# Nanobody replacements against a plasmid stabilization system protein

The target is a plasmid stabilization system protein from unclassified Bacteroidales.

Target sequence: MVVNWTDDSKRALRAISSYYHHVAGRETANKLVADIRRSVQRLERSPRMAPIDLLLEGLPERYRSLVVKKNFKVIYYIDEQEDCVYIIYVWDFRQDPKKLIGILNDWE

Starting nanobody, numbered sequentially: QLQLVESGGGLVQAGGSMRLSCAASGTISAFAMGWHRQAPGKQRELVAKIIAGHIYLDDSVKGRFTISRDNTKNTVYLQMNSLKVEDTAVYYCAALTFRKGRRIYWGQGTQVTVSS

Predicted complex (target, then binder):
Amino acid sequence: MVVNWTDDSKRALRAISSYYHHVAGRETANKLVADIRRSVQRLERSPRMAPIDLLLEGLPERYRSLVVKKNFKVIYYIDEQEDCVYIIYVWDFRQDPKKLIGILNDWE
Amino acid sequence: QLQLVESGGGLVQAGGSMRLSCAASGTISAFAMGWHRQAPGKQRELVAKIIAGHIYLDDSVKGRFTISRDNTKNTVYLQMNSLKVEDTAVYYCAALTFRKGRRIYWGQGTQVTVSS
Repeated sequence: MVVNWTDDSKRALRAISSYYHHVAGRETANKLVADIRRSVQRLERSPRMAPIDLLLEGLPERYRSLVVKKNFKVIYYIDEQEDCVYIIYVWDFRQDPKKLIGILNDWE
Repeated sequence: QLQLVESGGGLVQAGGSMRLSCAASGTISAFAMGWHRQAPGKQRELVAKIIAGHIYLDDSVKGRFTISRDNTKNTVYLQMNSLKVEDTAVYYCAALTFRKGRRIYWGQGTQVTVSS
């Protein structure tokens, strides 16, 4: 399957990169981003490897989350008709889950 | 790709109640659903939204309105109690999707008129 990054997921990844550049330096930030991208590439061959995201359970679309680098989750869904995966967000799940819901449910 | 159809609007006396329904259909699923309203000469404003049981209600309707969603029917409901004349508006169902990015789909609107 083709893996597609939505604009929201690209912005989330850039925000993570910027934060780690500031607190830990460019090399650390670049390595983290590369590791996240590498892990997401595995969805091309194994799109169902990650479980249904419990925070988003019960929605009509089956959103899954792939844990990367211990503390991040990549939220995605599978488009069976287009034979592709859409990455909708990247999230540090050590944060309050209510903050994630607020971000995803922002209609502005 | 996603169609929203509102029902349940009409005329009601102040202090009364009304329930709006909105059914979603199409080739993609709604991530979040909600209700906006537009009074004559005013801009459309958010009334309520819901995702996976997490609810937002505008301050002007808290304690009077309730939003709920039946994901098996792809339907969102707005229960409106203790209606006021200032609640008079066209009420629009809306859905947020993440297919190829963040997009908002709108229903046709249903008129709610609250008479004194």

All structures and binding outcomes here are computed predictions, not measurements.

## Trial 1: K49H+A52M

The starting design is the first reference. Its K49 touches target N105 and W107 and hydrogen-bonds to the N105 backbone, while its A52 meets target L59. How do histidine and methionine fare at these CDR2 positions?

Prediction: The variant ranks far lower, with no reliable placement on the target. Histidine may fall short of N105, or methionine may crowd L59.

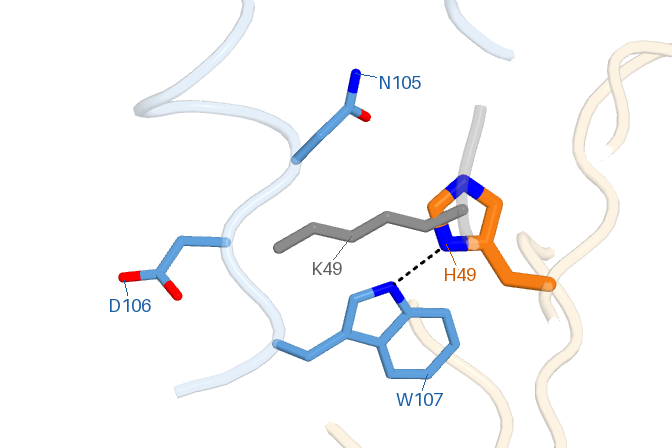
K49H near target N105, D106 and W107, with the old side chain gray, the new one orange and target residues blue. These views use one predicted model apiece and draw its polar contacts as dashes; the description keeps to bonds found in a majority of the models.

## Trial 2: L96Y

In the binder's CDR3, L96 rests against target N105 and W107. What happens with tyrosine here?

Prediction: The modelled interaction gets much weaker, and the new contacts are uncertain. A rigid ring probably fits poorly in the space leucine fills.

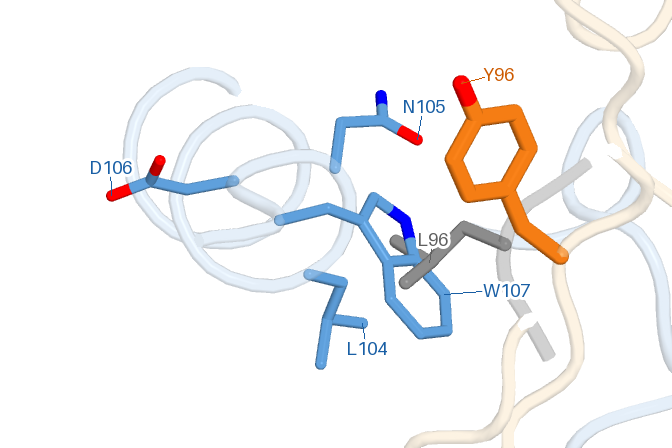
L96Y beside target L104 through W107.

## Trial 3: K100I+R102Y

Binder K100 forms a salt bridge with target E82 and touches Y86. Binder R102 pairs with target D8 and hydrogen-bonds to the backbone of I103, L104 and D106. What follows when both become uncharged?

Prediction: Predicted affinity is far lower, and no dependable complex emerges. Losing the salt bridges is a plausible cause, though the replacements cannot be judged separately.

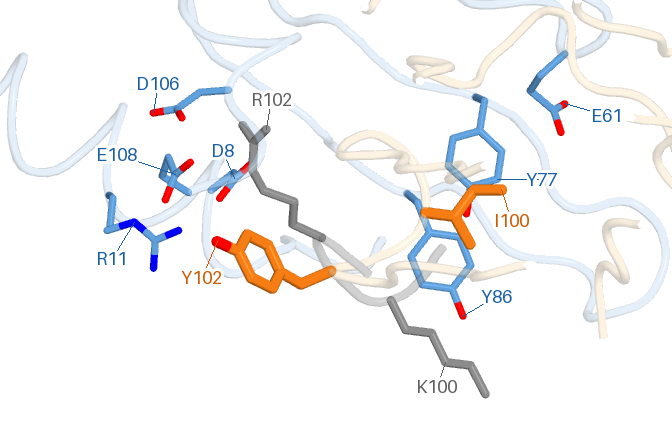
K100I+R102Y laid onto the reference pose, near target D8, Y77, Y86 and D106.

## Trial 4: F31M+A94F

In CDR1, binder F31 sits among target L56, L59, Y63 and L104. In CDR3, binder A94 touches target W107. What comes of removing one ring and adding another?

Prediction: This is expected to be a much weaker binder, of uncertain orientation. Methionine may cover the hydrophobic patch less well, or phenylalanine may crowd W107.

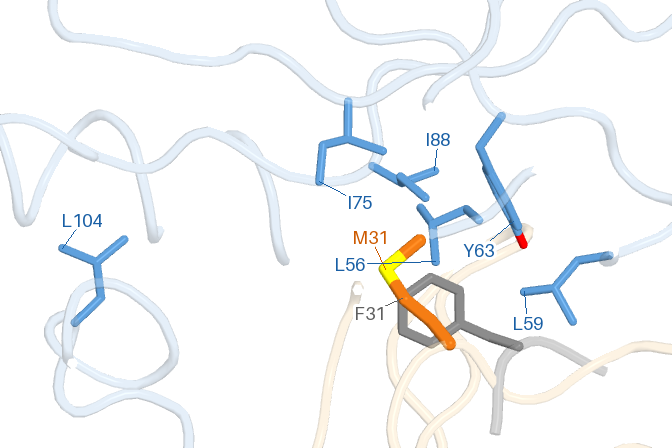
F31M among target L56, L59, Y63 and L104.

## Trial 5: F98Y

Binder F98, in CDR3, lies against target I88 and L104. What does an added hydroxyl do?

Prediction: The ranking is about the same, and the replacement is not kept. Y98 still touches I88 and now hydrogen-bonds to the L104 backbone, but binder R102 loses its bonds to target I103 and L104. The gain and losses may cancel.

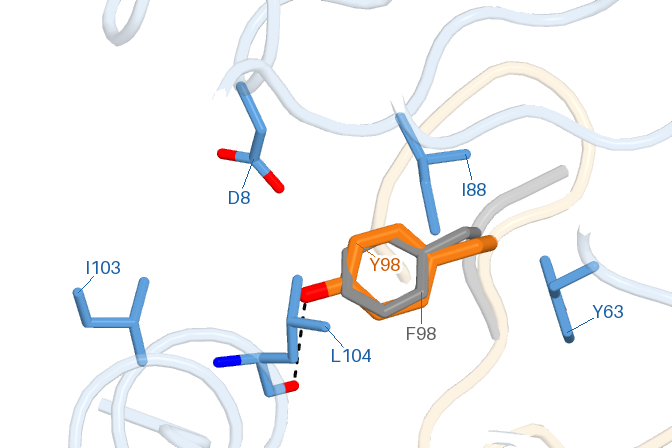
F98Y near target I88, I103 and L104.

## Trial 6: R102S

Binder R102 links target D8 with the backbone of I103, L104 and D106. How does serine compare?

Prediction: The variant ranks far lower and cannot be placed with confidence. This single replacement shows that the arginine matters, probably because serine has neither its charge nor its reach.

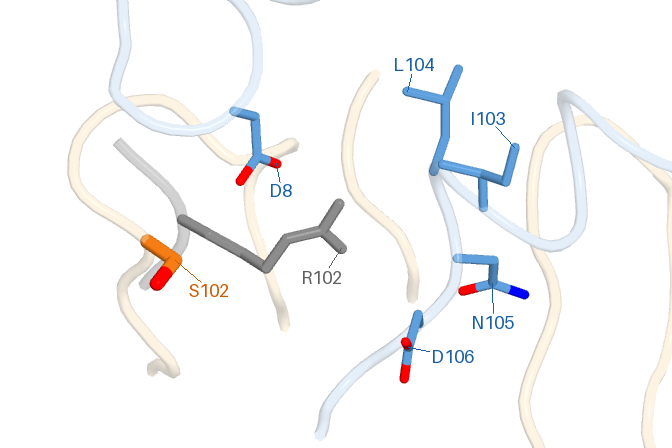
R102S laid onto the reference pose, near target D8, I103, L104 and D106.

## Trial 7: S29R+K49F

Binder S29, in CDR1, only grazes target P60 and E61. Binder K49 bonds to the target's N105 backbone and leans on W107. What is the effect of arginine and phenylalanine?

Prediction: The modelled interaction gets far weaker, leaving the geometry unresolved. Phenylalanine cannot donate lysine's hydrogen bond, which may explain the drop, although S29R could contribute.

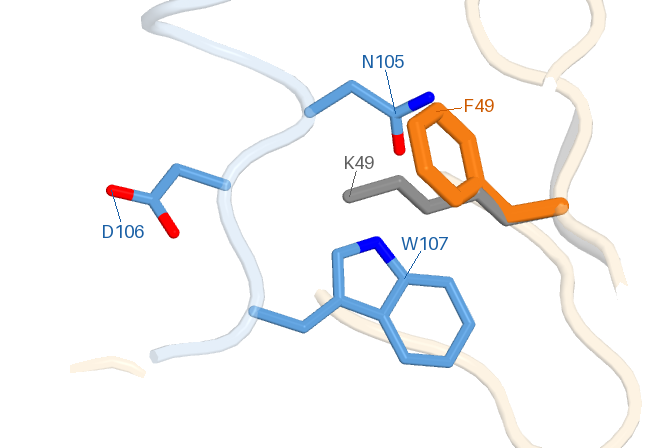
K49F laid onto the reference pose, beside target N105, D106 and W107.

## Trial 8: A30W

Binder A30, in CDR1, makes only slight contact with target P60. What does a much larger side chain do here?

Prediction: Predicted affinity is much lower, with no trustworthy contacts to inspect. Light contact need not mean spare room, and tryptophan may clash or distort the loop.

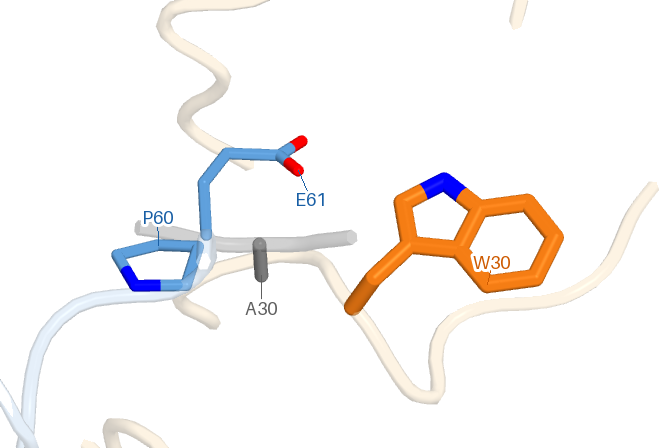
A30W near target P60 and E61.

## Trial 9: L96F

How does phenylalanine fare in place of binder L96, against target N105 and W107?

Prediction: It ranks far lower, without a settled binding mode. Since tyrosine does likewise, the likely problem is the ring's size and shape rather than the hydroxyl.

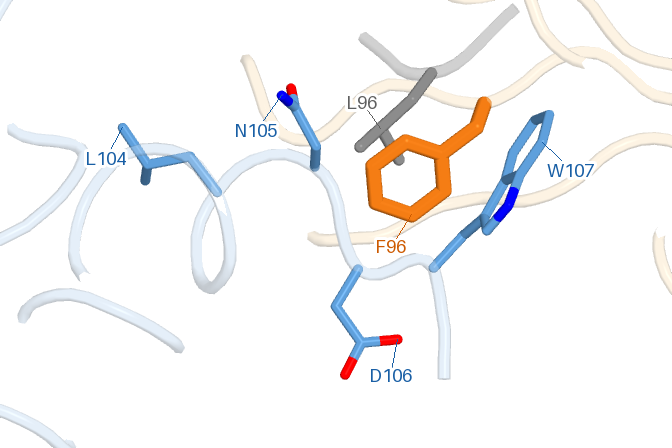
L96F beside target L104 through W107.

## Trial 10: F98Y+K100P

Binder F98 touches target I88 and L104, while binder K100 engages target E82 and Y86. What happens with tyrosine and proline together?

Prediction: A much weaker binder is expected, and its placement is unreliable. F98Y alone is neutral, so suspicion falls on proline, which removes a charge and restricts the CDR3 backbone.

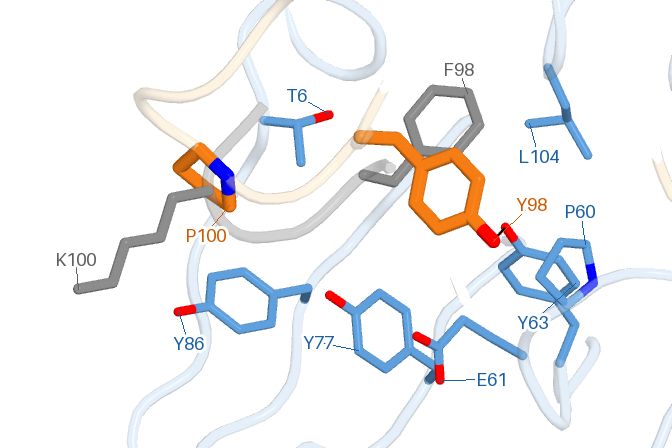
F98Y+K100P near target Y63, Y77, Y86 and L104.

## Trial 11: H54Y+R99H

Binder H54, in CDR2, touches target I101, and binder R99, in CDR3, forms a salt bridge with target D79. How do tyrosine and histidine compare?

Prediction: The variant ranks higher and becomes the reference, carrying both replacements forward. Y54 stays against I101, while H99 trades the salt bridge for a hydrogen bond to target Y77. The larger ring may cover I101 better, or the new bond may seat CDR3 better; neither replacement is tested alone.

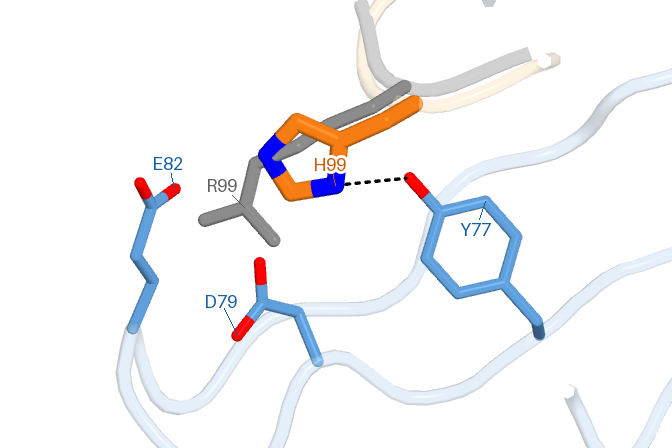
R99H near target Y77, D79 and E82.

## Trial 12: F31Y+R102N

Binder F31 occupies the hydrophobic patch around target L56, and binder R102 holds target D8 and nearby backbone. What do tyrosine and asparagine bring?

Prediction: Against the new reference, predicted affinity is far lower and the arrangement is uncertain. Asparagine, short and neutral like serine, probably cannot stand in for arginine. Burying a hydroxyl at position 31 may add a cost.

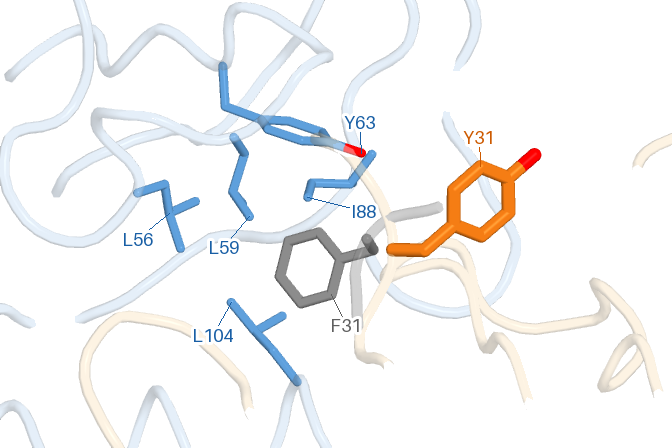
F31Y laid onto the reference pose, among target L56, L59, Y63 and L104.

## Trial 13: M33R+A94D

Binder M33, in CDR1, just brushes target W107, and binder A94 sits against it. What happens when both become charged?

Prediction: The modelled interaction gets much weaker, with no convincing fit. Burying charge beside the tryptophan may be costly, or either replacement may disturb the nanobody's fold.

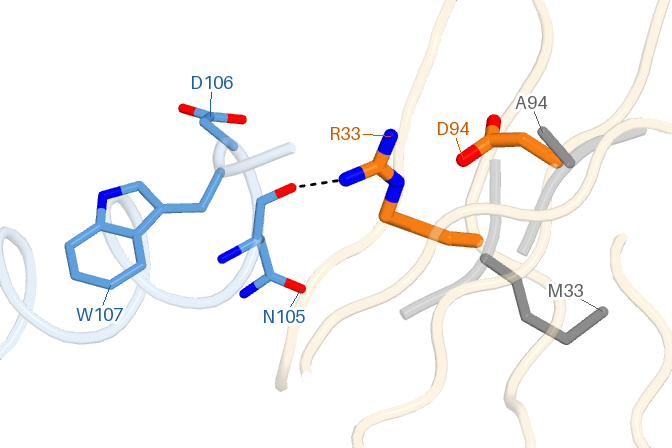
M33R+A94D near target N105, D106 and W107.

## Trial 14: R102L

Besides its salt bridge and hydrogen bonds, binder R102 makes packing contact with target D8. How does hydrophobic leucine fare?

Prediction: The variant ranks far lower, and its contacts cannot be assigned. Neither serine nor leucine substitutes, suggesting that this site needs arginine's long, charged, hydrogen-bonding side chain.

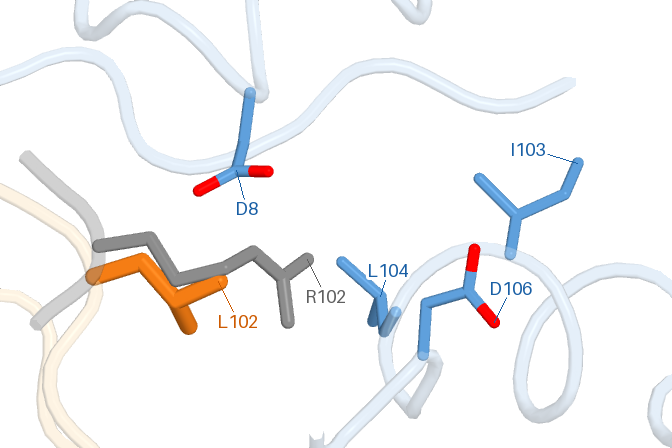
R102L near target D8, I103, L104 and D106.

## Trial 15: A32S

Binder A32, in CDR1, touches target W107. What does serine's hydroxyl change?

Prediction: This is expected to be a stronger binder, and A32S joins the reference. S32 keeps the W107 contact and adds a hydrogen bond to target N105. Serine is probably small enough to gain a polar partner without displacing the tryptophan.

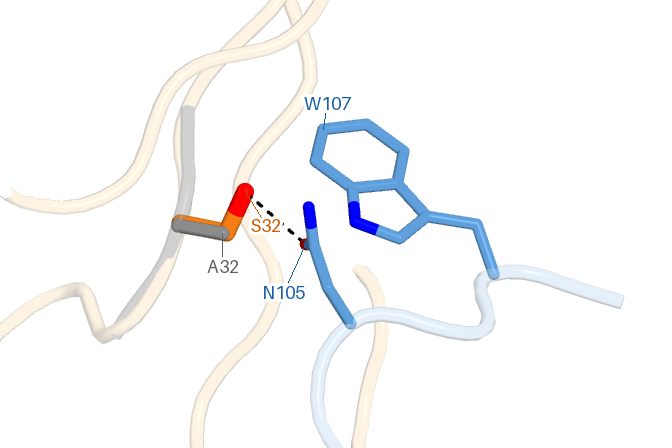
A32S beside target N105 and W107.

## Trial 16: K100E

Binder K100 pairs with target E82, touches Y86 and, in this reference, bonds through its own backbone to Y77. What does reversing its charge do?

Prediction: Predicted affinity is much lower, and no clear docking position emerges. Glutamate probably repels E82, consistent with the other variants that lose this lysine.

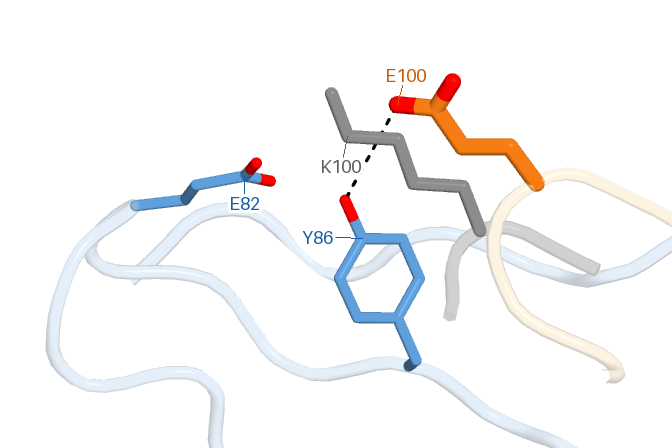
K100E near target E82 and Y86.

## The design with A32S+H54Y+R99H

The best design overall carries A32S+H54Y+R99H. It ranks higher than the start, and its interface is predicted with moderate confidence.

Final sequence: QLQLVESGGGLVQAGGSMRLSCAASGTISAFSMGWHRQAPGKQRELVAKIIAGYIYLDDSVKGRFTISRDNTKNTVYLQMNSLKVEDTAVYYCAALTFHKGRRIYWGQGTQVTVSS

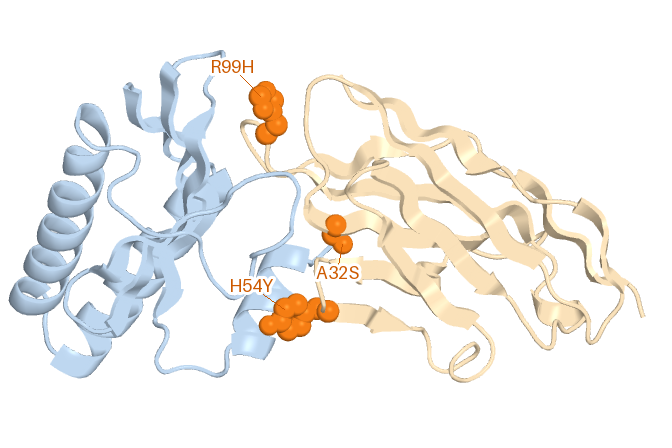
The whole final complex, with the target pale blue, the binder pale orange and the side chains of A32S+H54Y+R99H as orange spheres.

## What this target wants from a binder

The predictions favor a close fit around target N105 and W107, supplied by binder S32, H36, K49, A94, L96 and I104. A small hydrogen-bonding side chain helps at 32, while aromatic rings at 96 rank far lower. Replacing K49 or adding bulk or charge at 94 also looks unfavorable, though only paired replacements support this.

In CDR3, the predictions favor positive side chains facing target acids: R102 at D8 and K100 at E82. Avoid shorter, neutral residues at 102 and negative charge at 100. Not every salt bridge is needed, since binder R99's is given up in H54Y+R99H. That pair is supported only as a unit, and H99's bond to target Y77 is absent from the final model.

On the target's hydrophobic surfaces, the favored design places aromatic rings: binder F31 on the L56 patch, Y54 on I101, and F98 on I88, where tyrosine does about as well. At the edge near target P60, the predictions favor alanine over bulky tryptophan at binder position 30.